# A nanobody against TonB, one replacement at a time

The surface this nanobody covers on the energy transducer TonB, from Erythrobacter sp. EC-HK427, consists of short helical stretches, the loop between them and an exposed strand edge. The structures and binding effects described here may be plausible, but all are computed and none is measured.

Target sequence: MASPLDTQSLATRIIGSYPSQAMRAGQEGTVGVQVTISTTGSVTRCVVTSSSGYPILDAAACDVMERHAVFAPARNRAGDPVEGLFSTSVTYALD

Starting nanobody: QVQLQESGGGLVQPGGSLTLSCAASGYTFGISAIGWFRQAPGKENEGVAAINIFDGSTTYADSVKGRFTISRDNAKDTVYLRMNSLKPEDTAIYYCASARVFLGDASARKYWGQGTQVTVSS

Co-folded model of the target and the binder:
Amino acid sequence: MASPLDTQSLATRIIGSYPSQAMRAGQEGTVGVQVTISTTGSVTRCVVTSSSGYPILDAAACDVMERHAVFAPARNRAGDPVEGLFSTSVTYALD
Amino acid sequence: QVQLQESGGGLVQPGGSLTLSCAASGYTFGISAIGWFRQAPGKENEGVAAINIFDGSTTYADSVKGRFTISRDNAKDTVYLRMNSLKPEDTAIYYCASARVFLGDASARKYWGQGTQVTVSS
């Protein structure tokens, strides 16, 4: 199973992803995503598993995961890195 | 939880200027941008302007472009909305709000303040 190297590092990398257009339109919500993690720990694919209700937020969540997320790769019983999956959610909030 | 405090409103003649302040205090983790919204009586909230706190980029509603400027004091956690060439249709209560991004499901309650009244008399 792939996992983030550090939950705080992932949290920090996503902070800047709120689209300005969505903020001005008052759009907020939570995007569920599942990412495919390469043998080197990078994201190669992101799919939205639960929509926020706003396509711009859904796209922003996957974009930031694909561009900025860093993971420890999954490993088989022999300790070799293999492709893996990770599921999380990204919340966009106005307060 | 971050607390945002608006100030600087008042009564002004058409063509006049005001500068609103939004002071942030408390825990600021996860804030991506700070923005201004306004609500006139009987109307829905309208997003007016926003500034990204990492790269300084700004966005404006079409109705205020060229007249309003949002800026941030790097030394203080304060965001300003400079409003020039004010018109009666700018009359509203102005609110600031933070835009946050974080991992996991958030159940944070919205704590929009009382706002600051801007009145432009014809």

Numbering runs sequentially along each chain, without an antibody scheme. Each step modifies the incumbent, the best design so far, and is compared with it. Replaced residues always belong to the nanobody, and the partners they touch belong to TonB.

## The end of the target strand

Step 1 is R100T in CDR3. Arg100 pairs its backbone with Ala93 and forms a salt bridge with Asp95. The modelled interface deteriorates sharply, and no reliable binding arrangement emerges. Threonine is short and neutral, so the loss of the charge pair is a likely cause.

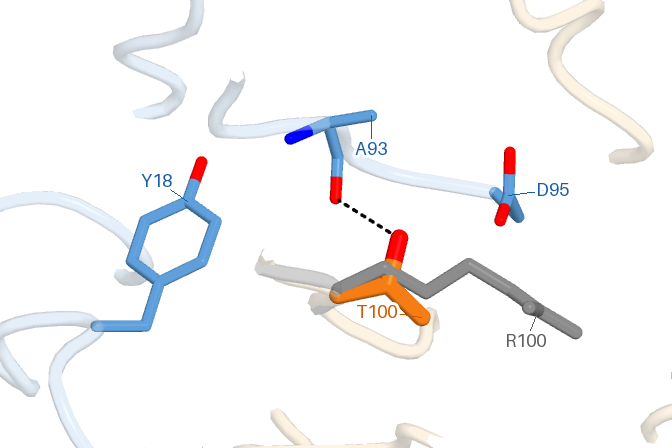
R100T near target Tyr18, Ala93 and Asp95, with the old side chain gray, the new one orange and target residues blue. These views use one predicted model apiece and draw its polar contacts as dashes; the text counts only contacts that most of the models share.

## Around the helix from Ser20 to Arg24

Step 2 makes N52G in CDR2, where Asn52 only grazes Gly16. The modelled interaction gets stronger, and this variant becomes the incumbent. Gly52 hardly reaches Ser20, but the nanobody's Ser57 now hydrogen-bonds to that residue, its Phe37 meets Gly26 and its Phe102 meets Ala93. Its Thr59 and Tyr60 lose hydrogen bonds to Arg24. Removing the side chain may let CDR2 settle differently against the helix.

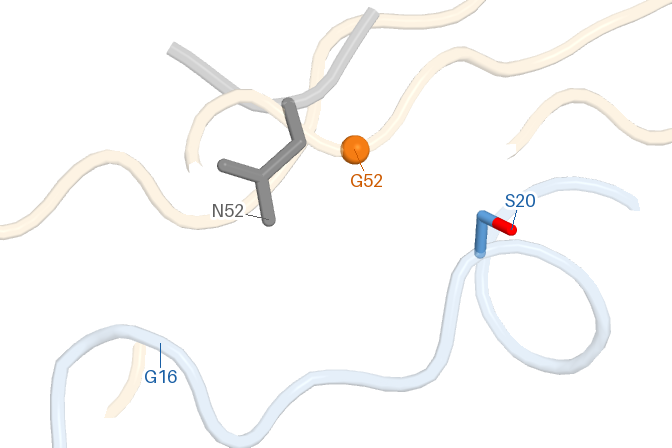
N52G with target Gly16 and Ser20.

Step 3 combines S32T + A33F + F102Q. Ser32 lies against Tyr18 and hydrogen-bonds to the backbone of Ile15 and Tyr18, Ala33 brushes Met23, and Phe102 pairs with Thr91 while covering Ala93. The modelled interaction gets much weaker, leaving no dependable placement. Crowding in CDR1 or the loss of the ring at 102 could each be responsible.

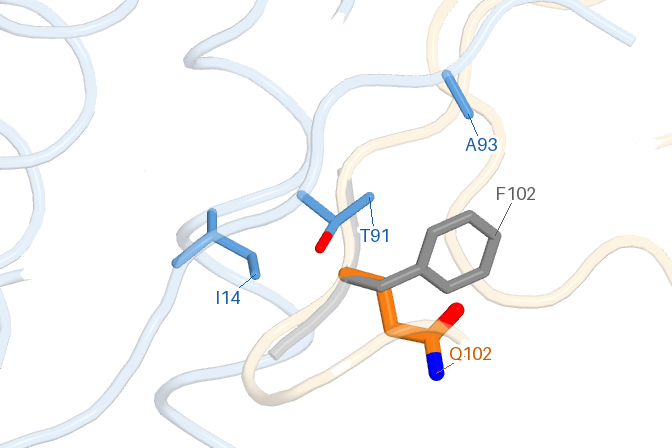
F102Q with target Ile14, Thr91 and Ala93.

Step 4 tries A50N + T59N. Ala50 rests on Ser20, Met23 and Arg24, and Thr59 on Ser20, Gln21 and Arg24. The modelled interface improves, so both are carried forward. Asn50 hydrogen-bonds to the backbone of Ser20 and Arg24, and Asn59 to Arg24, although the nanobody's Ser57 lets go of Ser20. Amides plausibly suit this polar helix face, but neither is tested alone.

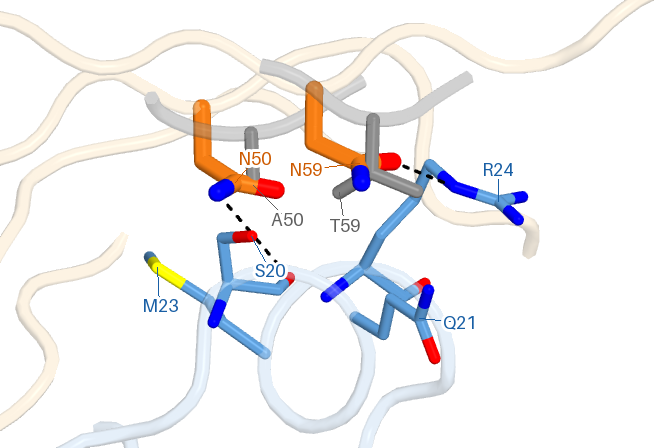
A50N + T59N with target Ser20, Gln21, Met23 and Arg24.

Step 5 applies N50A + A106P + K110N. Besides the bonds just described, Asn50 touches Met23; Ala106 skims Thr91, and Lys110 forms a salt bridge with Glu28. The modelled interaction gets stronger, giving a new incumbent. Ala50 resumes its earlier packing, Pro106 sits against Thr91, and Asn110 contacts Asp95, including through a backbone hydrogen bond. The nanobody's Ser57 regains Ser20. Proline may stiffen CDR3, though the credit cannot be divided. Evidently the design can do without the Asn50 bonds and the Lys110 salt bridge.

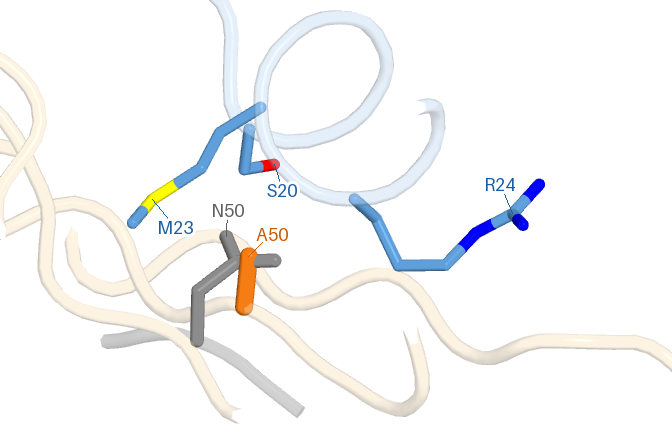
N50A with target Ser20, Met23 and Arg24.

## The hydrophobic face and its border

Step 6 introduces F54Y + L103M. Phe54 covers Ile15 and Gly16, while Leu103 nestles among Leu10, Ala11, Ile14 and Thr88. The modelled interface deteriorates badly. Tyr54 keeps the same partners, but Met103 misses Ala11, and the nanobody's Ser98 loses a hydrogen bond to the Asp95 backbone. Flexible methionine may fit less snugly than leucine, or the added hydroxyl may be unwelcome.

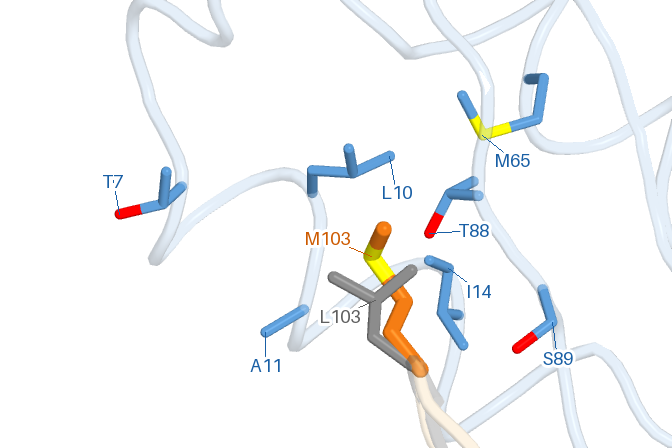
L103M with target Thr7, Leu10, Ala11, Ile14, Met65, Thr88 and Ser89.

In step 7, I34M + T58N + A99K, Ile34 and Thr58 lie at the fringes of Met23 and Ser20 respectively, and Ala99 is tucked against Tyr18 and Met23. The modelled interaction gets far weaker. Lys99 keeps those neighbours and adds a salt bridge with Glu28, while the other replacements remain peripheral. Fitting a long, charged chain into alanine's space may cost more than the bridge returns.

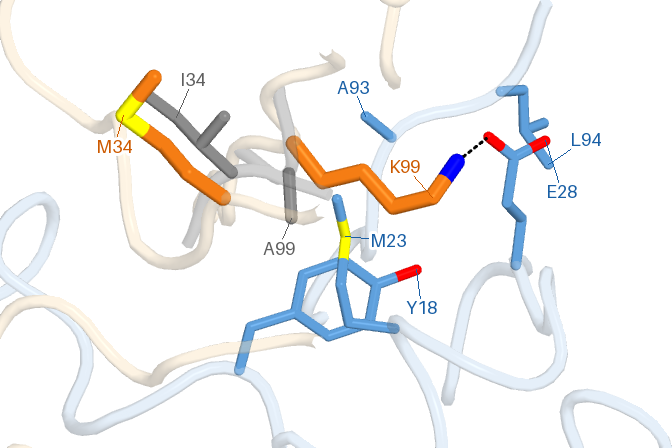
A99K + I34M with target Tyr18, Met23, Glu28, Ala93 and Leu94.

## Asp95 and Glu28

Step 8 is R100L + R109G. Both arginines form salt bridges with Asp95; Arg109 also bridges to Glu28 and leans on Ala93. The modelled interface deteriorates severely, with no trustworthy arrangement of the complex. The acidic patch has probably lost the positive charge that complements it.

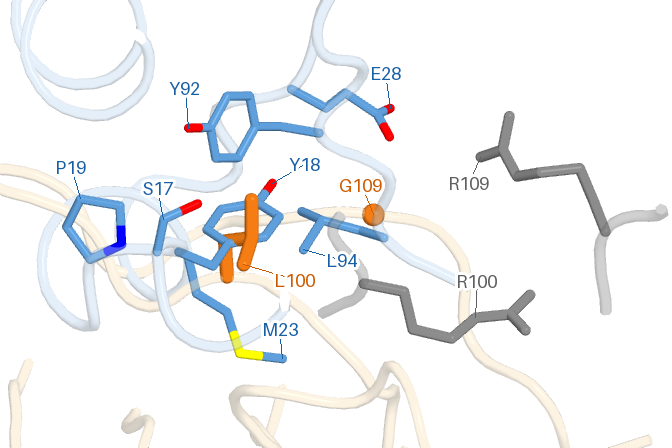
R100L + R109G, laid onto the incumbent's pose, with target Ser17, Tyr18, Pro19, Met23, Glu28, Tyr92 and Leu94.

Step 9 makes R100Q alone, at the arginine that engages Ala93 and Asp95. The modelled interaction gets weaker. Gln100 preserves the backbone pairing but offers Asp95 a neutral hydrogen bond in place of the salt bridge, and the nanobody's Phe29 slips off Ile15. Together with threonine and leucine, this suggests that charge matters here and that a long polar chain only partly substitutes.

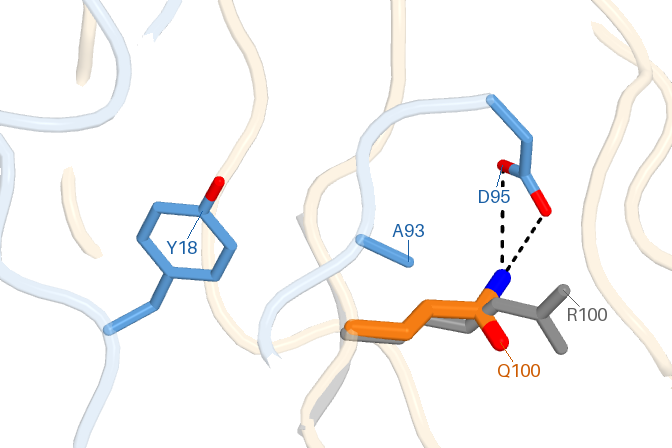
R100Q with target Tyr18, Ala93 and Asp95.

Step 10, S98T, concerns a serine hydrogen-bonded to both the backbone and side chain of Asp95. The modelled interface is essentially unchanged, and the incumbent stays. Thr98 makes the same bonds, presumably because it retains the hydroxyl and its extra methyl finds room.

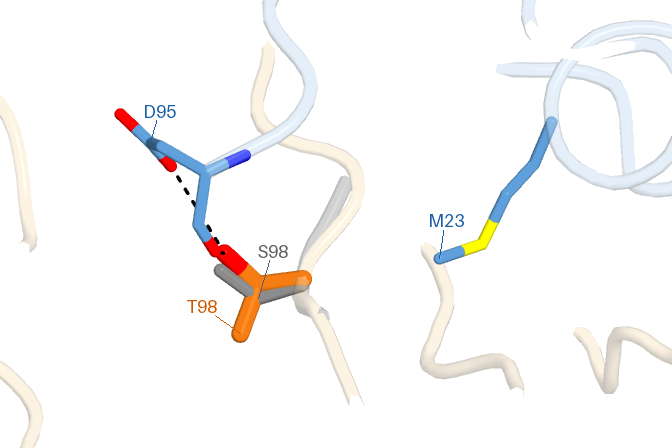
S98T with target Met23 and Asp95.

## The first helix and the neighbouring strand

Step 11 pairs F29I + G104A. Phe29 lies on Thr12 and Ile15, and the Gly104 backbone bonds to Ser89 and Thr91. The modelled interface deteriorates greatly. Ile29 makes no lasting contact, and Ala104 keeps Ser89 but loses Thr91. Isoleucine probably lacks the ring's reach, and the new methyl may disturb the turn.

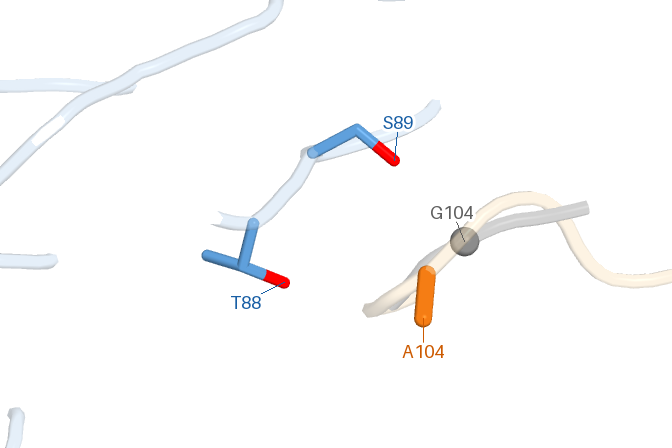
G104A with target Thr88 and Ser89.

Step 12 tests L103F, at the leucine seated among Leu10, Ala11, Ile14 and Thr88. The modelled interaction gets much weaker. Yet Phe103 retains all these partners and adds Thr7 and Met65, so the contacts alone do not explain the result. As with methionine, the shape may simply suit this hollow less well.

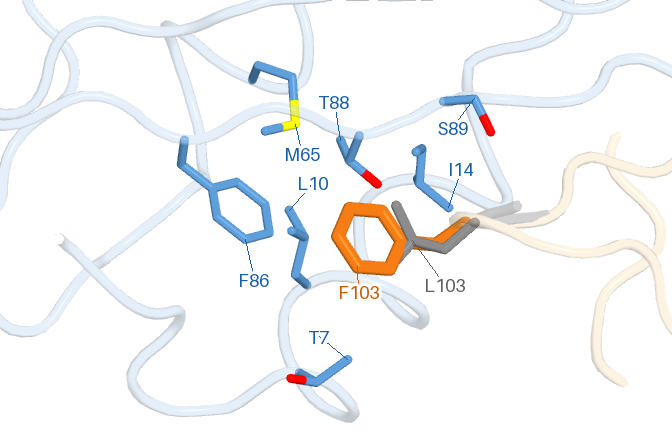
L103F with target Thr7, Leu10, Ile14, Met65, Phe86, Thr88 and Ser89.

Step 13 brings S57G + V101P + R109P. Ser57 hydrogen-bonds to Ser20, Val101 fits among Ile14, Ile15, Tyr18 and Tyr92, and Arg109 spans Glu28 and Asp95. The modelled interface deteriorates so far that no convincing complex forms. Proline lacks a backbone NH and could distort the strand pairing, but a hydroxyl and a charge disappear too.

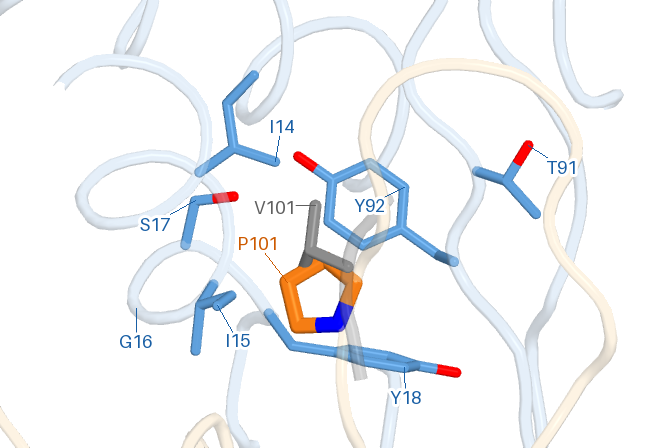
V101P with target Ile14, Ile15, Gly16, Ser17, Tyr18, Thr91 and Tyr92.

Step 14 is F29L + A97G. Phe29 covers Thr12 and Ile15, whereas Ala97 scarcely meets Met23 and Asp95. The modelled interaction gets considerably weaker. Leu29, like isoleucine before it, has no steady hold on the target, and Gly97 remains marginal. This again points to a need for the ring, although glycine may also loosen the base of CDR3.

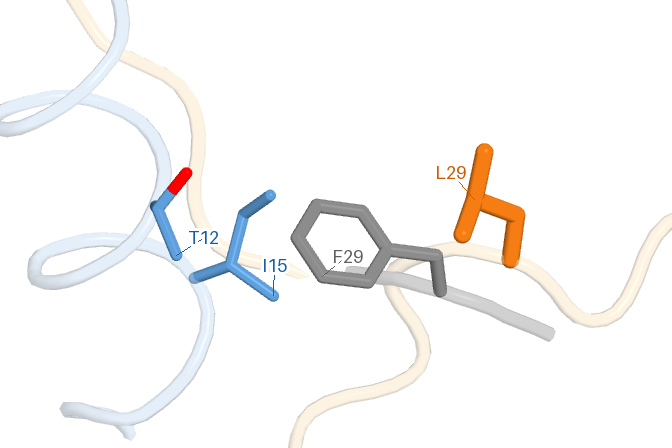
F29L with target Thr12 and Ile15.

## The polar helix face and the strand edge

Step 15 joins S57R + N59T + F102T. Ser57 bonds to Ser20; Asn59 lies along Ser20 and Gln21 and bonds to Arg24; Phe102 pairs with Thr91 and covers Ala93. The modelled interface deteriorates drastically, and the nanobody's position becomes uncertain. An arginine near the target's Arg24 could be repelled, and threonine offers Ala93 little cover.

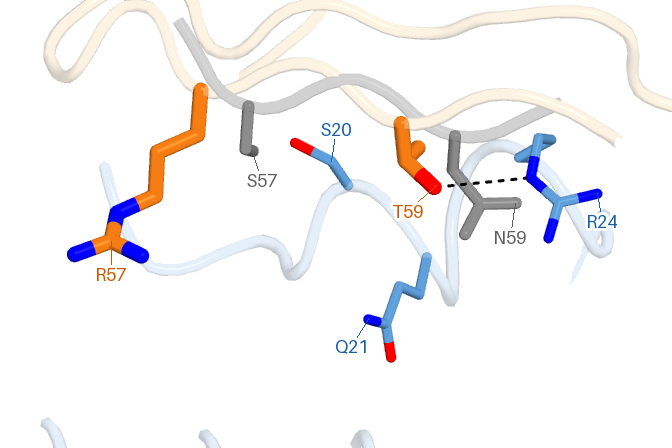
N59T + S57R with target Ser20, Gln21 and Arg24.

Step 16 makes F29H + A50R + F102H. The phenylalanines sit on the first helix and the strand respectively, and Ala50 against Ser20, Met23 and Arg24. The modelled interaction gets far weaker, again without a credible placement. Histidine may be too polar for these patches, or arginine too large and positive beside Arg24.

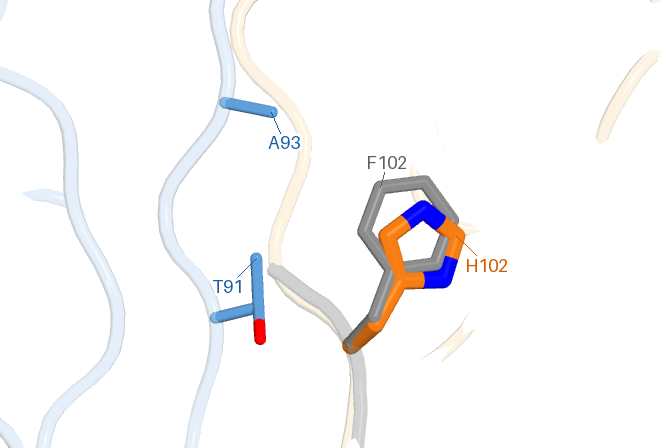
F102H with target Thr91 and Ala93.

Step 17, A97W, enlarges the alanine at the edge of Met23 and Asp95. The modelled interface deteriorates steeply. Trp97 reaches Met23 and Leu94, but the nanobody's Phe37 loses Met23 and its Ser98 loses a bond to the Asp95 backbone. The bulky ring seems to displace its neighbours.

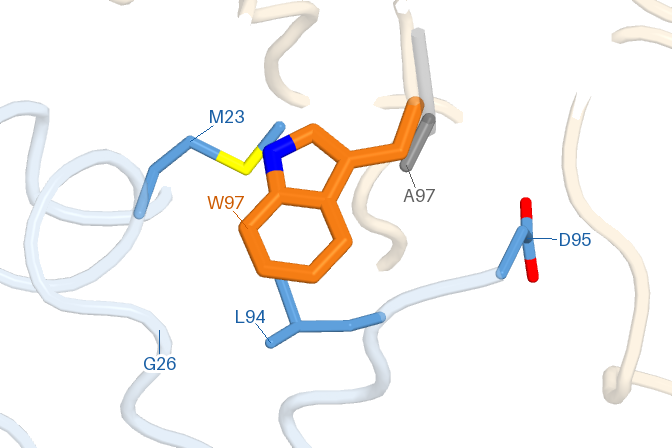
A97W with target Met23, Gly26, Leu94 and Asp95.

Step 18 tries T58N + G104S. Thr58 is only just in reach of Ser20, and Gly104 bonds through its backbone to Ser89 and Thr91. The modelled interaction gets weaker. Ser104 keeps these bonds and Asn58 stays peripheral, but the nanobody's Pro106 leaves Thr91. As with alanine, a side chain at 104 may strain the turn, though T58N could contribute.

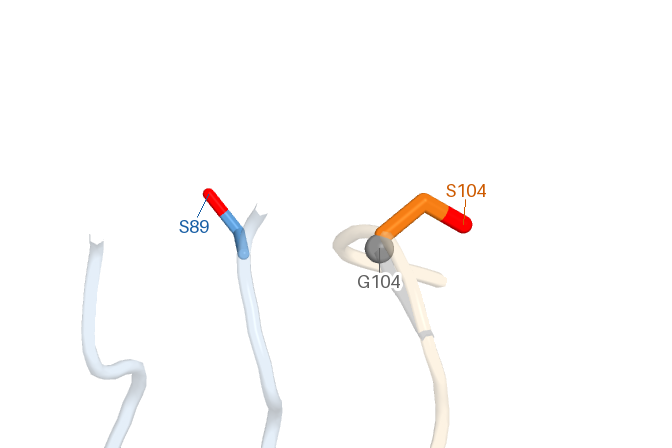
G104S with target Ser89.

## What TonB wants from a binder

The best design overall comes from step 5 and carries N52G + T59N + A106P + K110N. Its modelled interface is confidently placed and greatly improved over the start.

Final nanobody: QVQLQESGGGLVQPGGSLTLSCAASGYTFGISAIGWFRQAPGKENEGVAAIGIFDGSTNYADSVKGRFTISRDNAKDTVYLRMNSLKPEDTAIYYCASARVFLGDPSARNYWGQGTQVTVSS

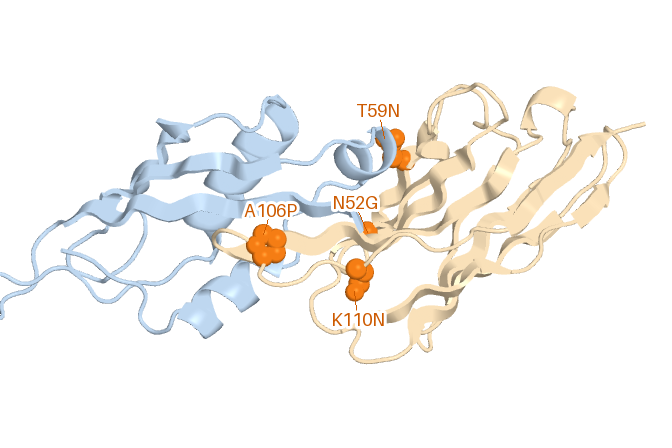
The final complex, with TonB pale blue, the nanobody pale orange and side chains that differ from the start as orange spheres.

The predictions favor a CDR3 whose backbone pairs with the target strand from Ser89 to Asp95, through nanobody positions 98, 100, 102 and 104. Position 98 accepts serine or threonine, and 100 prefers arginine, which joins Arg109 at the target's acidic patch. Val101 and Leu103 supply compact hydrophobic side chains for the face around the target's Ile14. The nanobody's phenylalanines at 29, 54 and 102 and glycine at 104 appear worth keeping, though they are only changed in combinations.

Against the target helix from Ser20 to Arg24, the predictions favor small residues at nanobody positions 50 and 52 and neutral polar ones at 57 and 59. Pro106 and Asn110 fit along the strand as part of a joint change. They disfavor removing the charge at 100, adding bulk at 97 or 103 and, less certainly, placing long basic chains at 50, 57 or 99. Extra contacts can accompany weaker predicted binding, so fit appears to matter more than reach.